# Fitting a minibinder to a DinB-like domain

A protein surface that mixes greasy and polar side chains sets a binder two jobs at once. It has to cover the hydrocarbon closely, and it has to offer a partner to any polar group it cuts off from water. Here that surface belongs to a DinB-like domain-containing protein, and the candidate is an 81-residue minibinder that meets it with two helices and the loop between them.

Target sequence: MHSIGAGTMFAFVVLTCNAHATFSDAVKDVPFDDLGKKPHDLPYSIWQLTEHTRIAQNDILEFCSNKNYKEKNWPADYWPKKNAPSNESEWKNSLQQIKDDLDAFIDLLKDDDADIYVPFEHGNGQNLMREALLIVDHTSYHTGEILIIRRLLGNWKKS

Starting binder: GKSLAEELVLLAIEFLKNLKEMAKEASESEEGYTYQGVSLHVIIAVAQETAKAAKEAAKGEDLPEEIKEVEELLKEILKYQ

Predicted structure:
């Protein structure tokens, strides 16, 4: 009777609400040498924004899936220390982890036993619905920043 | 029991009711139209997609009262725009 629950409907809606250029499209085919550039003295590179997105999403996933979750130290723990990845493998691994963590989060939403509206016992009023919307909001915001950098560098393809 | 389409629409209604409360709180927020870090713009976009999905699920089904409630909830949420 509950095989299609609120979590499943929400996961479907969240996936269809990525009406902005998706994060995946924004980071696709970025020239490696451009990942560390900060045009016009902008404060963050594409790598820094991507890594910040990864770290924040992973933090949300850990909060939602681990009752023993321990908060990271804002802002230092949420940003990488360097402007660019050391090599292409590091870049690809960060992108893969973003994908894997998103898939894991969506699995939490699809769990028929989960109630997305019930606050986490270890939280301060947060529920799975709020955390999902936070992922959408935060990722969309930084996707927009990445796209601006790409346009400034001349490496963003037109629709 | 209920059809799959009816179950999806009823779940969309519950989801829209929760989005309405979040939108109301975000619209009253002193922190620039956010609710616990979630922007009002995102809440409204998700509500629009939820209503769209519910209507699509109801295609070819006899669910007029349920779809009326979906549309009324969306109207209420859009007032915060």
């Amino acid at each position: 009777m509950h095989s299609i629950g609120a979590g499943t409907m929400f996961a479907f809606v969240v996936l269809t609400c990525n009406a902005h250029a998706t994060f995946s499209d924004a980071v696709k085919d970025v020239p490696f040498d451009d990942l560390g550039k900060k045009p016009h003295d902008l404060p963050y590179s594409i790598w820094q924004l991507t890594e910040h997105t990864r770290i924040a999403q992973n933090d949300i996933l850990e909060f939602c899936s681990n009752k023993n979750y321990k908060e990271k130290n804002w802002p230092a723990d949420y940003w990488p220390k360097k402007n660019a990845p050391s090599n292409e493998s590091e870049w690809k691994n960060s992108l893969q982890q973003i994908k894997d963590d998103l898939d894991a989060f969506i699995d939490l939403l699809k769990d028929d036993d989960a109630d997305i509206y019930v606050p986490f016992e270890h939280g301060n009023g947060q529920n799975l619905m709020r955390e999902a919307l936070l992922i959408v909001d935060h990722t969309s915001y930084h996707t927009g920043e990445i796209l601006i950098i790409r346009r400034l560098l001349g490496n963003w393809k037109k629709s | 029991g209920k059809s799959l389409a009816e179950e999806l629409v009823l779940l969309a209604i519950e989801f829209l009711k929760n989005l309405k409360e979040m939108a109301k709180e975000a619209s009253e927020s002193e922190e620039g139209y956010t609710y616990q870090g979630v922007s009002l713009h995102v809440i409204i976009a998700v509500a629009q997609e939820t209503a769209k999905a519910a209507k699509e699920a109801a295609k070819g089904e006899d669910l007029p009262e349920e779809i009326k409630e979906v549309e009324e909830l969306l109207k209420e949420i859009l007032k915060y725009q």

Every structure and outcome here is a computed prediction, and none comes from an assay. Each step compares a variant with the parent, meaning the best design so far. Residues belong to the binder unless labelled as the target's.

## Along the first helix

Step 1 is p.Glu7Tyr/p.Leu8Phe. In the parent, Glu7 only grazes target Met1, and Leu8 rests against target Ile4. The calculations indicate that the pair disfavors complex formation. Tyr7 finds no lasting partner, while Phe8 lies against target Met9. This step alone cannot say which replacement is responsible.

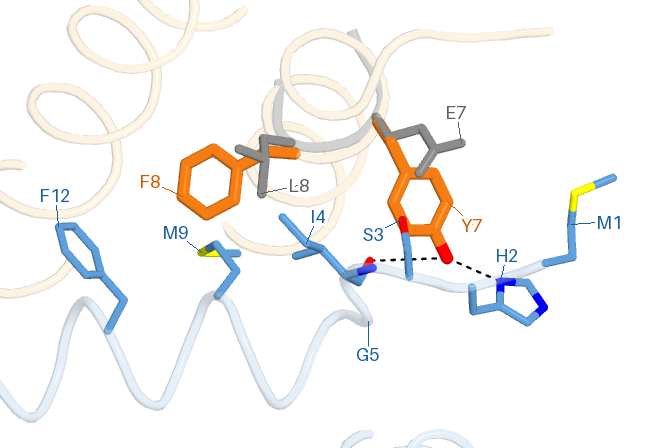
The p.Glu7Tyr/p.Leu8Phe replacements near target Met1, Ile4 and Met9, with old side chains gray, new ones orange and target residues blue. These views use one predicted model apiece and draw its polar contacts as dashes; only those that persist from model to model count as bonds in the text.

Step 2, p.Glu14Trp, replaces a glutamate that leans on target Tyr117. The thing to know is that it greatly weakens the predicted interaction. The variant has no reliable placement on the target, so its contacts cannot be read. Perhaps a rigid indole is too bulky for this spot.

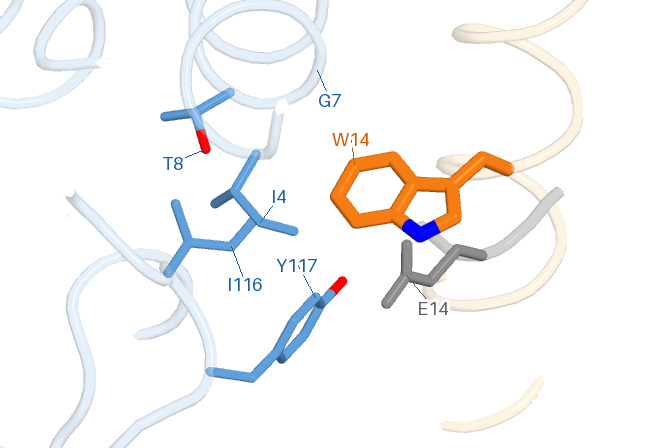
The p.Glu14Trp replacement beside target Ile116 and Tyr117.

Step 3 is p.Phe15Tyr. Phe15 sits among target Phe10, Ile116, Tyr117 and Met129, with a backbone hydrogen bond to that tyrosine. In the model, the replacement seems highly unfavorable to binding. No convincing complex emerges. The only addition is a hydroxyl, which suggests that this greasy patch tolerates extra length or polarity poorly.

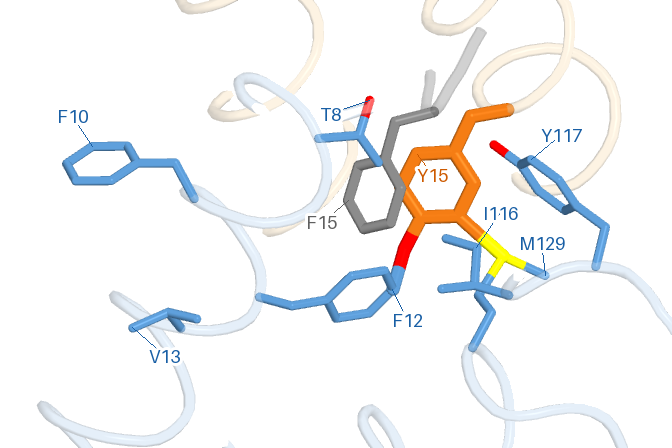
The p.Phe15Tyr replacement among target Phe10, Ile116, Tyr117 and Met129.

Step 4, p.Asn18Phe, changes a small amide touching target Tyr117 and Met129. With it applied, binding is expected to fall sharply. The binder's position becomes uncertain, possibly because a large nonpolar ring fits badly beside those two residues.

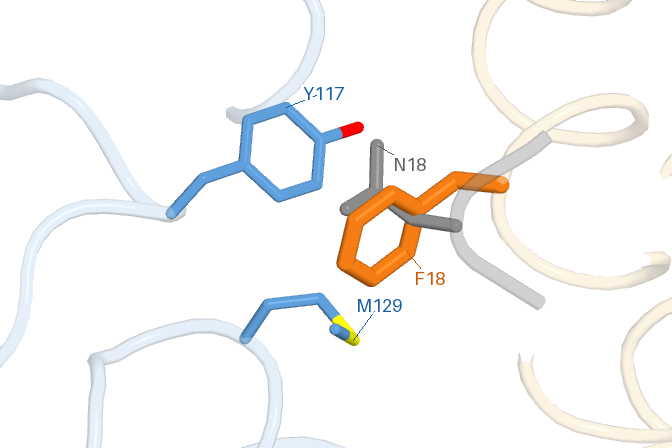
The p.Asn18Phe replacement next to target Tyr117 and Met129.

Step 5, p.Glu14Arg/p.Phe15Asn, alters both the glutamate on target Tyr117 and the ring in the neighboring greasy patch. Predicted affinity goes down, and there is no trustworthy structure to inspect. Burying an amide among hydrocarbons could be costly, but the charge reversal may also contribute.

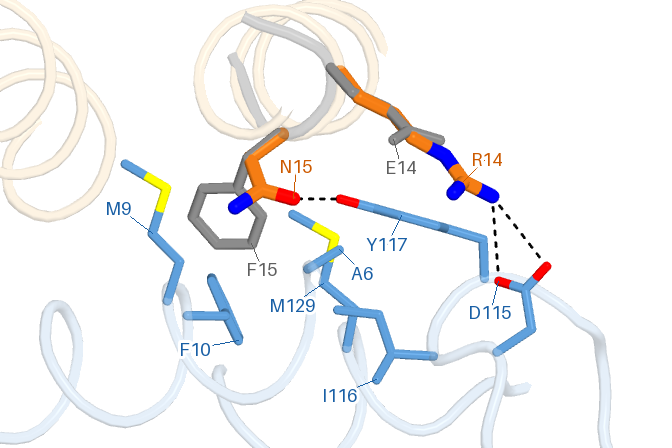
The p.Glu14Arg/p.Phe15Asn replacements near target Phe10, Ile116 and Tyr117.

## The second helix and its neighbors

Step 6 is p.Val46Ile/p.Glu49Thr, in the second helix. Both original residues touch target Cys17, and Val46 also reaches target Leu133. Set against the parent, the variant is computed to be far worse. Its bound geometry is unresolved, so contacts offer no explanation.

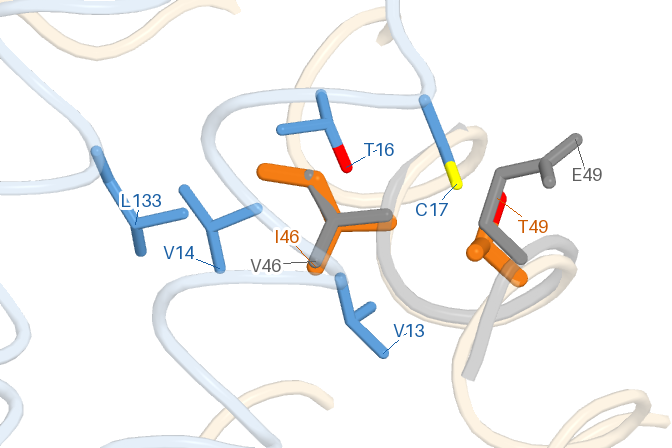
The p.Val46Ile/p.Glu49Thr replacements facing target Val13, Thr16, Cys17 and Leu133.

Step 7, p.Leu19Lys/p.Ala54Trp, spans both helices. Leu19 meets target Met129, whereas Ala54 has no regular contact with the target. The calculations indicate that this pair strongly disfavors complex formation, and they yield no dependable arrangement. A buried lysine charge or an oversized tryptophan could each be at fault.

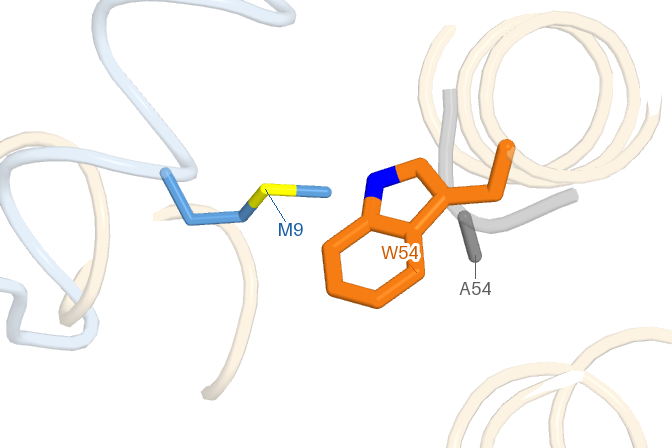
The p.Ala54Trp replacement near target Met9, with the variant overlaid on the parent's pose.

Step 8, p.Asn18Met, returns to the first helix and the asparagine against target Tyr117 and Met129. The main point is that the modelled interaction becomes much weaker. Again the binder cannot be placed with confidence. Since flexible methionine and rigid phenylalanine both fare badly, position 18 may need some polarity.

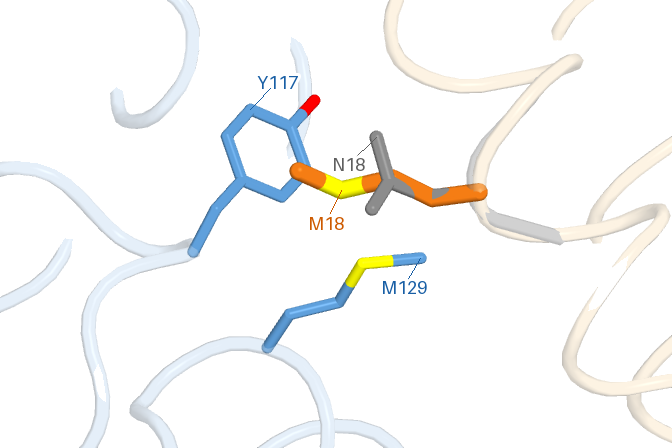
The p.Asn18Met variant overlaid on the parent's pose, beside target Tyr117 and Met129.

## The loop and the start of the first helix

Step 9 is p.Val38Ile, at a loop residue that covers target Leu133 and Leu134. Placed in the parent, it seems inconsequential for predicted binding. Ile38 keeps both contacts and adds target Arg130, while Phe15 picks up target Met9. Touching more residues is apparently not enough, and the starting design remains the parent.

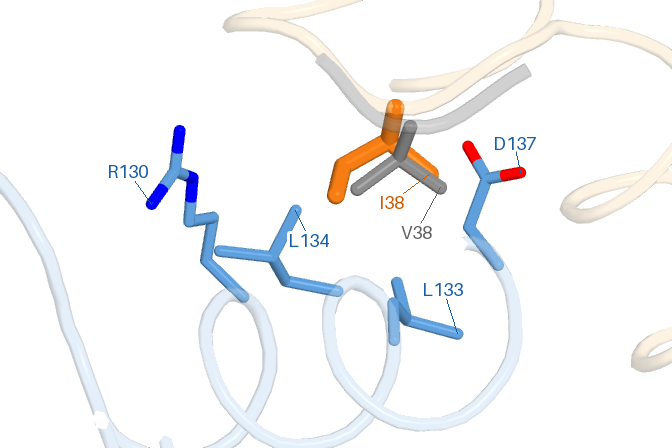
The p.Val38Ile replacement against target Arg130, Leu133 and Leu134.

Step 10 makes p.Leu8Phe alone, exchanging the leucine that rests on target Ile4. With this replacement, binding is predicted to be enhanced, and the variant becomes the parent. Phe8 settles against target Met9, and aromatic rings often pair well with methionine's polarizable sulfur. By inference, the loss in step 1 comes from Tyr7, at least in that combination.

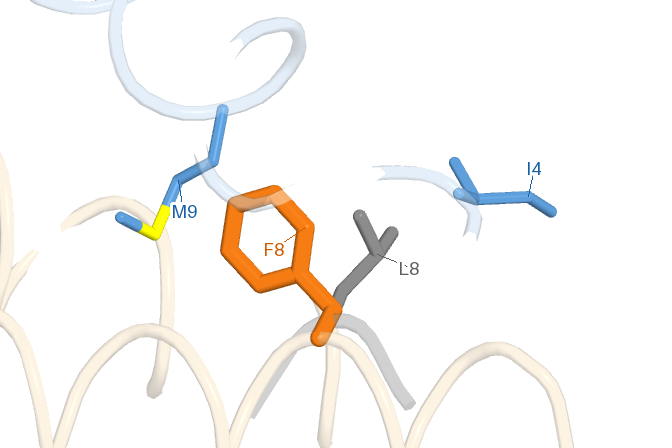
The p.Leu8Phe replacement with target Ile4 and Met9.

Step 11 is p.Ser39Tyr. This loop serine holds target Asp137 through both a side-chain and a backbone hydrogen bond. Predicted affinity drops. Tyr39 keeps only the backbone bond, probably because its hydroxyl sits too far out. Elsewhere, target Arg130 gains a contact with Met22 and a salt bridge with Glu25 but loses its backbone bond with Gln36, and Phe15 leaves target Ile116.

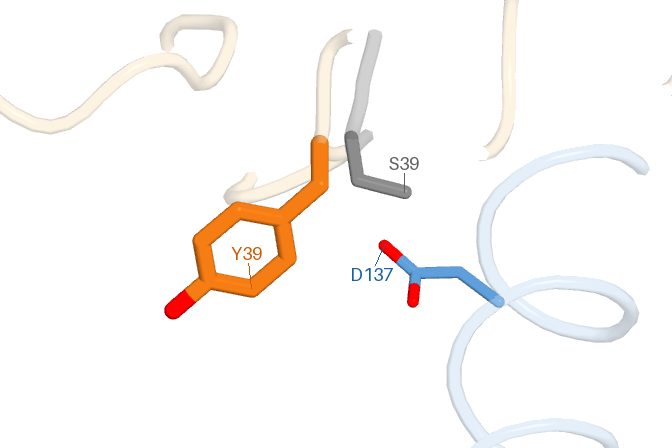
The p.Ser39Tyr replacement beside target Asp137.

Step 12 is p.Gln36Trp/p.Val42Ser. Gln36, in the loop, makes that backbone bond to target Arg130, and Val42, in the second helix, lies against target Asp137. The computed comparison comes out about even, so the parent stays. Trp36 lies on target Asn124 and Gln126, Ser42 hydrogen-bonds to target Asp137, and Glu7 bonds to target Ser3 and the backbone of target Ile4. Losses may offset these gains: Leu19 leaves target Met129, and Ser39 gives up its backbone bond.

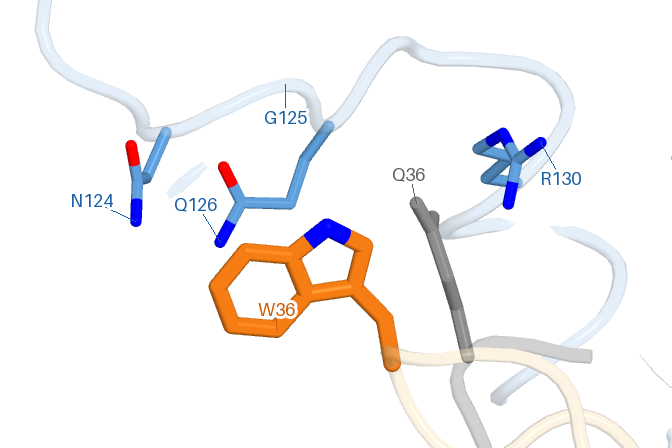
The p.Gln36Trp replacement near target Asn124, Gln126 and Arg130.

## Across target Tyr117, Met129 and Asp137

Step 13, p.Asn18His/p.Val42Thr, changes the asparagine on target Tyr117 and Met129 and the valine on target Asp137. The calculations indicate that the pair favors complex formation, and both replacements join Phe8 in the parent. His18 keeps the same neighbors, now with a polar ring. Thr42 touches target Val136 and Asp137 and hydrogen-bonds to the aspartate. A hydroxyl on a valine-shaped frame plausibly suits that carboxylate, although the credit cannot be assigned to either replacement.

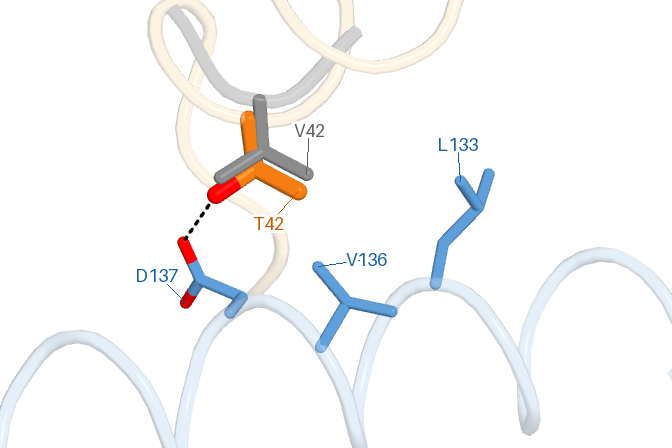
The p.Val42Thr replacement facing target Leu133, Val136 and Asp137.

Step 14 is p.His18Asn/p.Met22Ser. His18 touches target Tyr117 and Met129, and Met22, a turn further along the first helix, covers target Met129 and Leu133. What matters is that the pair weakens the predicted interaction. Asn18 retains both partners, but Ser22 only brushes target Met129, and Leu19 loses touch with it. Lost hydrophobic cover is a likely cause, though removing the histidine may count too.

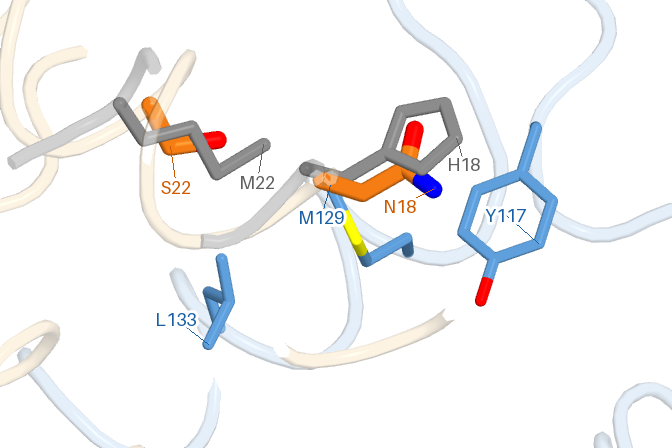
The p.His18Asn/p.Met22Ser replacements near target Tyr117, Met129 and Leu133.

Step 15 is p.Glu14Arg/p.Phe15Ile. Glu14 leans on target Tyr117, and Phe15 in this parent touches target Met9, Phe10, Ile116, Tyr117 and Met129. As modelled, the combination seems unfavorable to binding. Arg14 stays on the tyrosine, Ile15 keeps only target Met9 and Phe10, and Val46 gains target Phe10. Either the reversed charge or isoleucine's shape could be responsible.

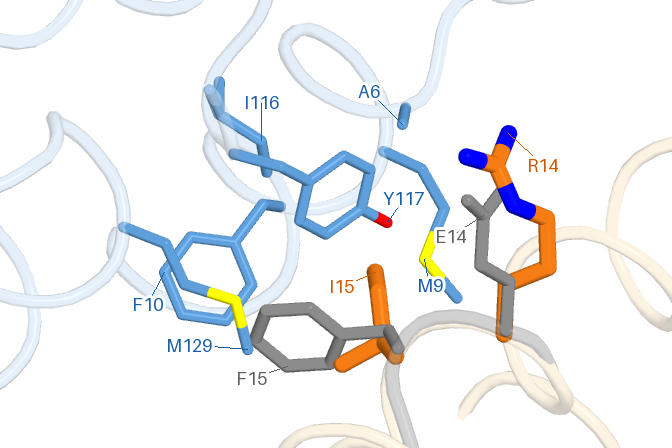
The p.Glu14Arg/p.Phe15Ile replacements among target Met9, Phe10 and Tyr117.

Step 16, p.Thr42Met, replaces the threonine that touches target Val136 and hydrogen-bonds to target Asp137. With methionine there, expected binding is reduced. Met42 still touches both residues, but the hydrogen bond is gone, and Leu19 slips off target Leu133. This supports the idea that a covered aspartate prefers a compact hydrogen-bond donor.

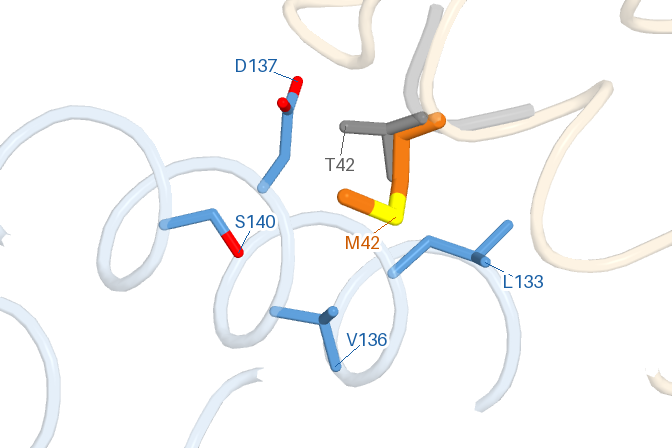
The p.Thr42Met replacement beside target Leu133, Val136 and Asp137.

Step 17, p.Phe15Val, removes the ring that reaches from target Met9 and Phe10 across to target Ile116, Tyr117 and Met129. Predicted affinity goes up, and the replacement is kept. Val15 touches only target Met9 and Phe10, while Ala12 gains the former and Val46 the latter. A small hydrophobic residue may let both helices seat better. Ile15 makes similar contacts in step 15, so that loss could reflect Arg14 or isoleucine's extra carbon.

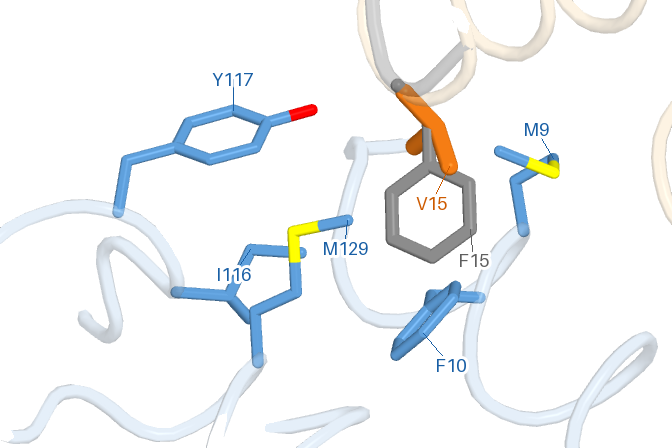
The p.Phe15Val replacement among target Met9, Phe10, Ile116, Tyr117 and Met129.

## The whole interface

The best design in the series carries p.Leu8Phe/p.Phe15Val/p.Asn18His/p.Val42Thr. It is predicted to bind far better than the start, and its interface is modelled with confidence.

Final binder: GKSLAEEFVLLAIEVLKHLKEMAKEASESEEGYTYQGVSLHTIIAVAQETAKAAKEAAKGEDLPEEIKEVEELLKEILKYQ

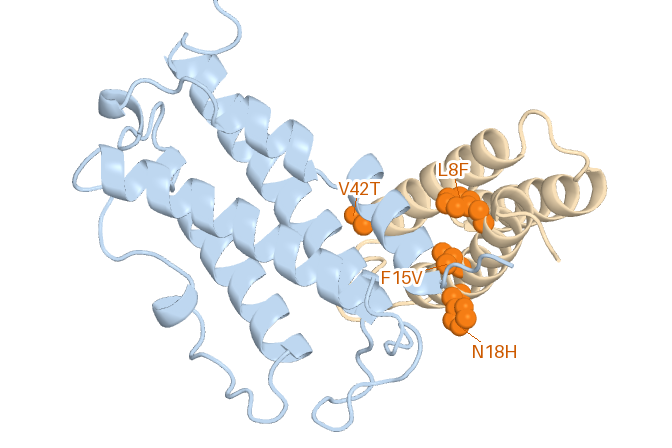
The final complex, with the target pale blue, the binder pale orange and side chains that differ from the start as orange spheres.

The predictions favor hydrophobic side chains of well-matched size along the first helix: an aromatic ring at position 8 against target Ile4, Met9 and Phe12, and a small valine at 15 against target Met9 and Phe10. Leu4 and Leu11, never varied here, extend that surface. Leu19, Met22, Val38 and Val46 gather around target Leu133, and position 38 accepts isoleucine too.

They also favor compact polar residues at particular spots: histidine or asparagine at 18 beside target Tyr117, and short hydroxyl side chains at 39 and 42 for target Asp137. The best design keeps glutamates at 7, 14 and 49, the last hydrogen-bonding to target Thr16.

The predictions argue against tryptophan at 14, tyrosine at 15, large nonpolar residues at 18, and long side chains in place of the aspartate's partners. Less certainly, because the evidence comes from paired replacements, they discourage tyrosine at 7, a charge at 19 and a small polar residue at 22.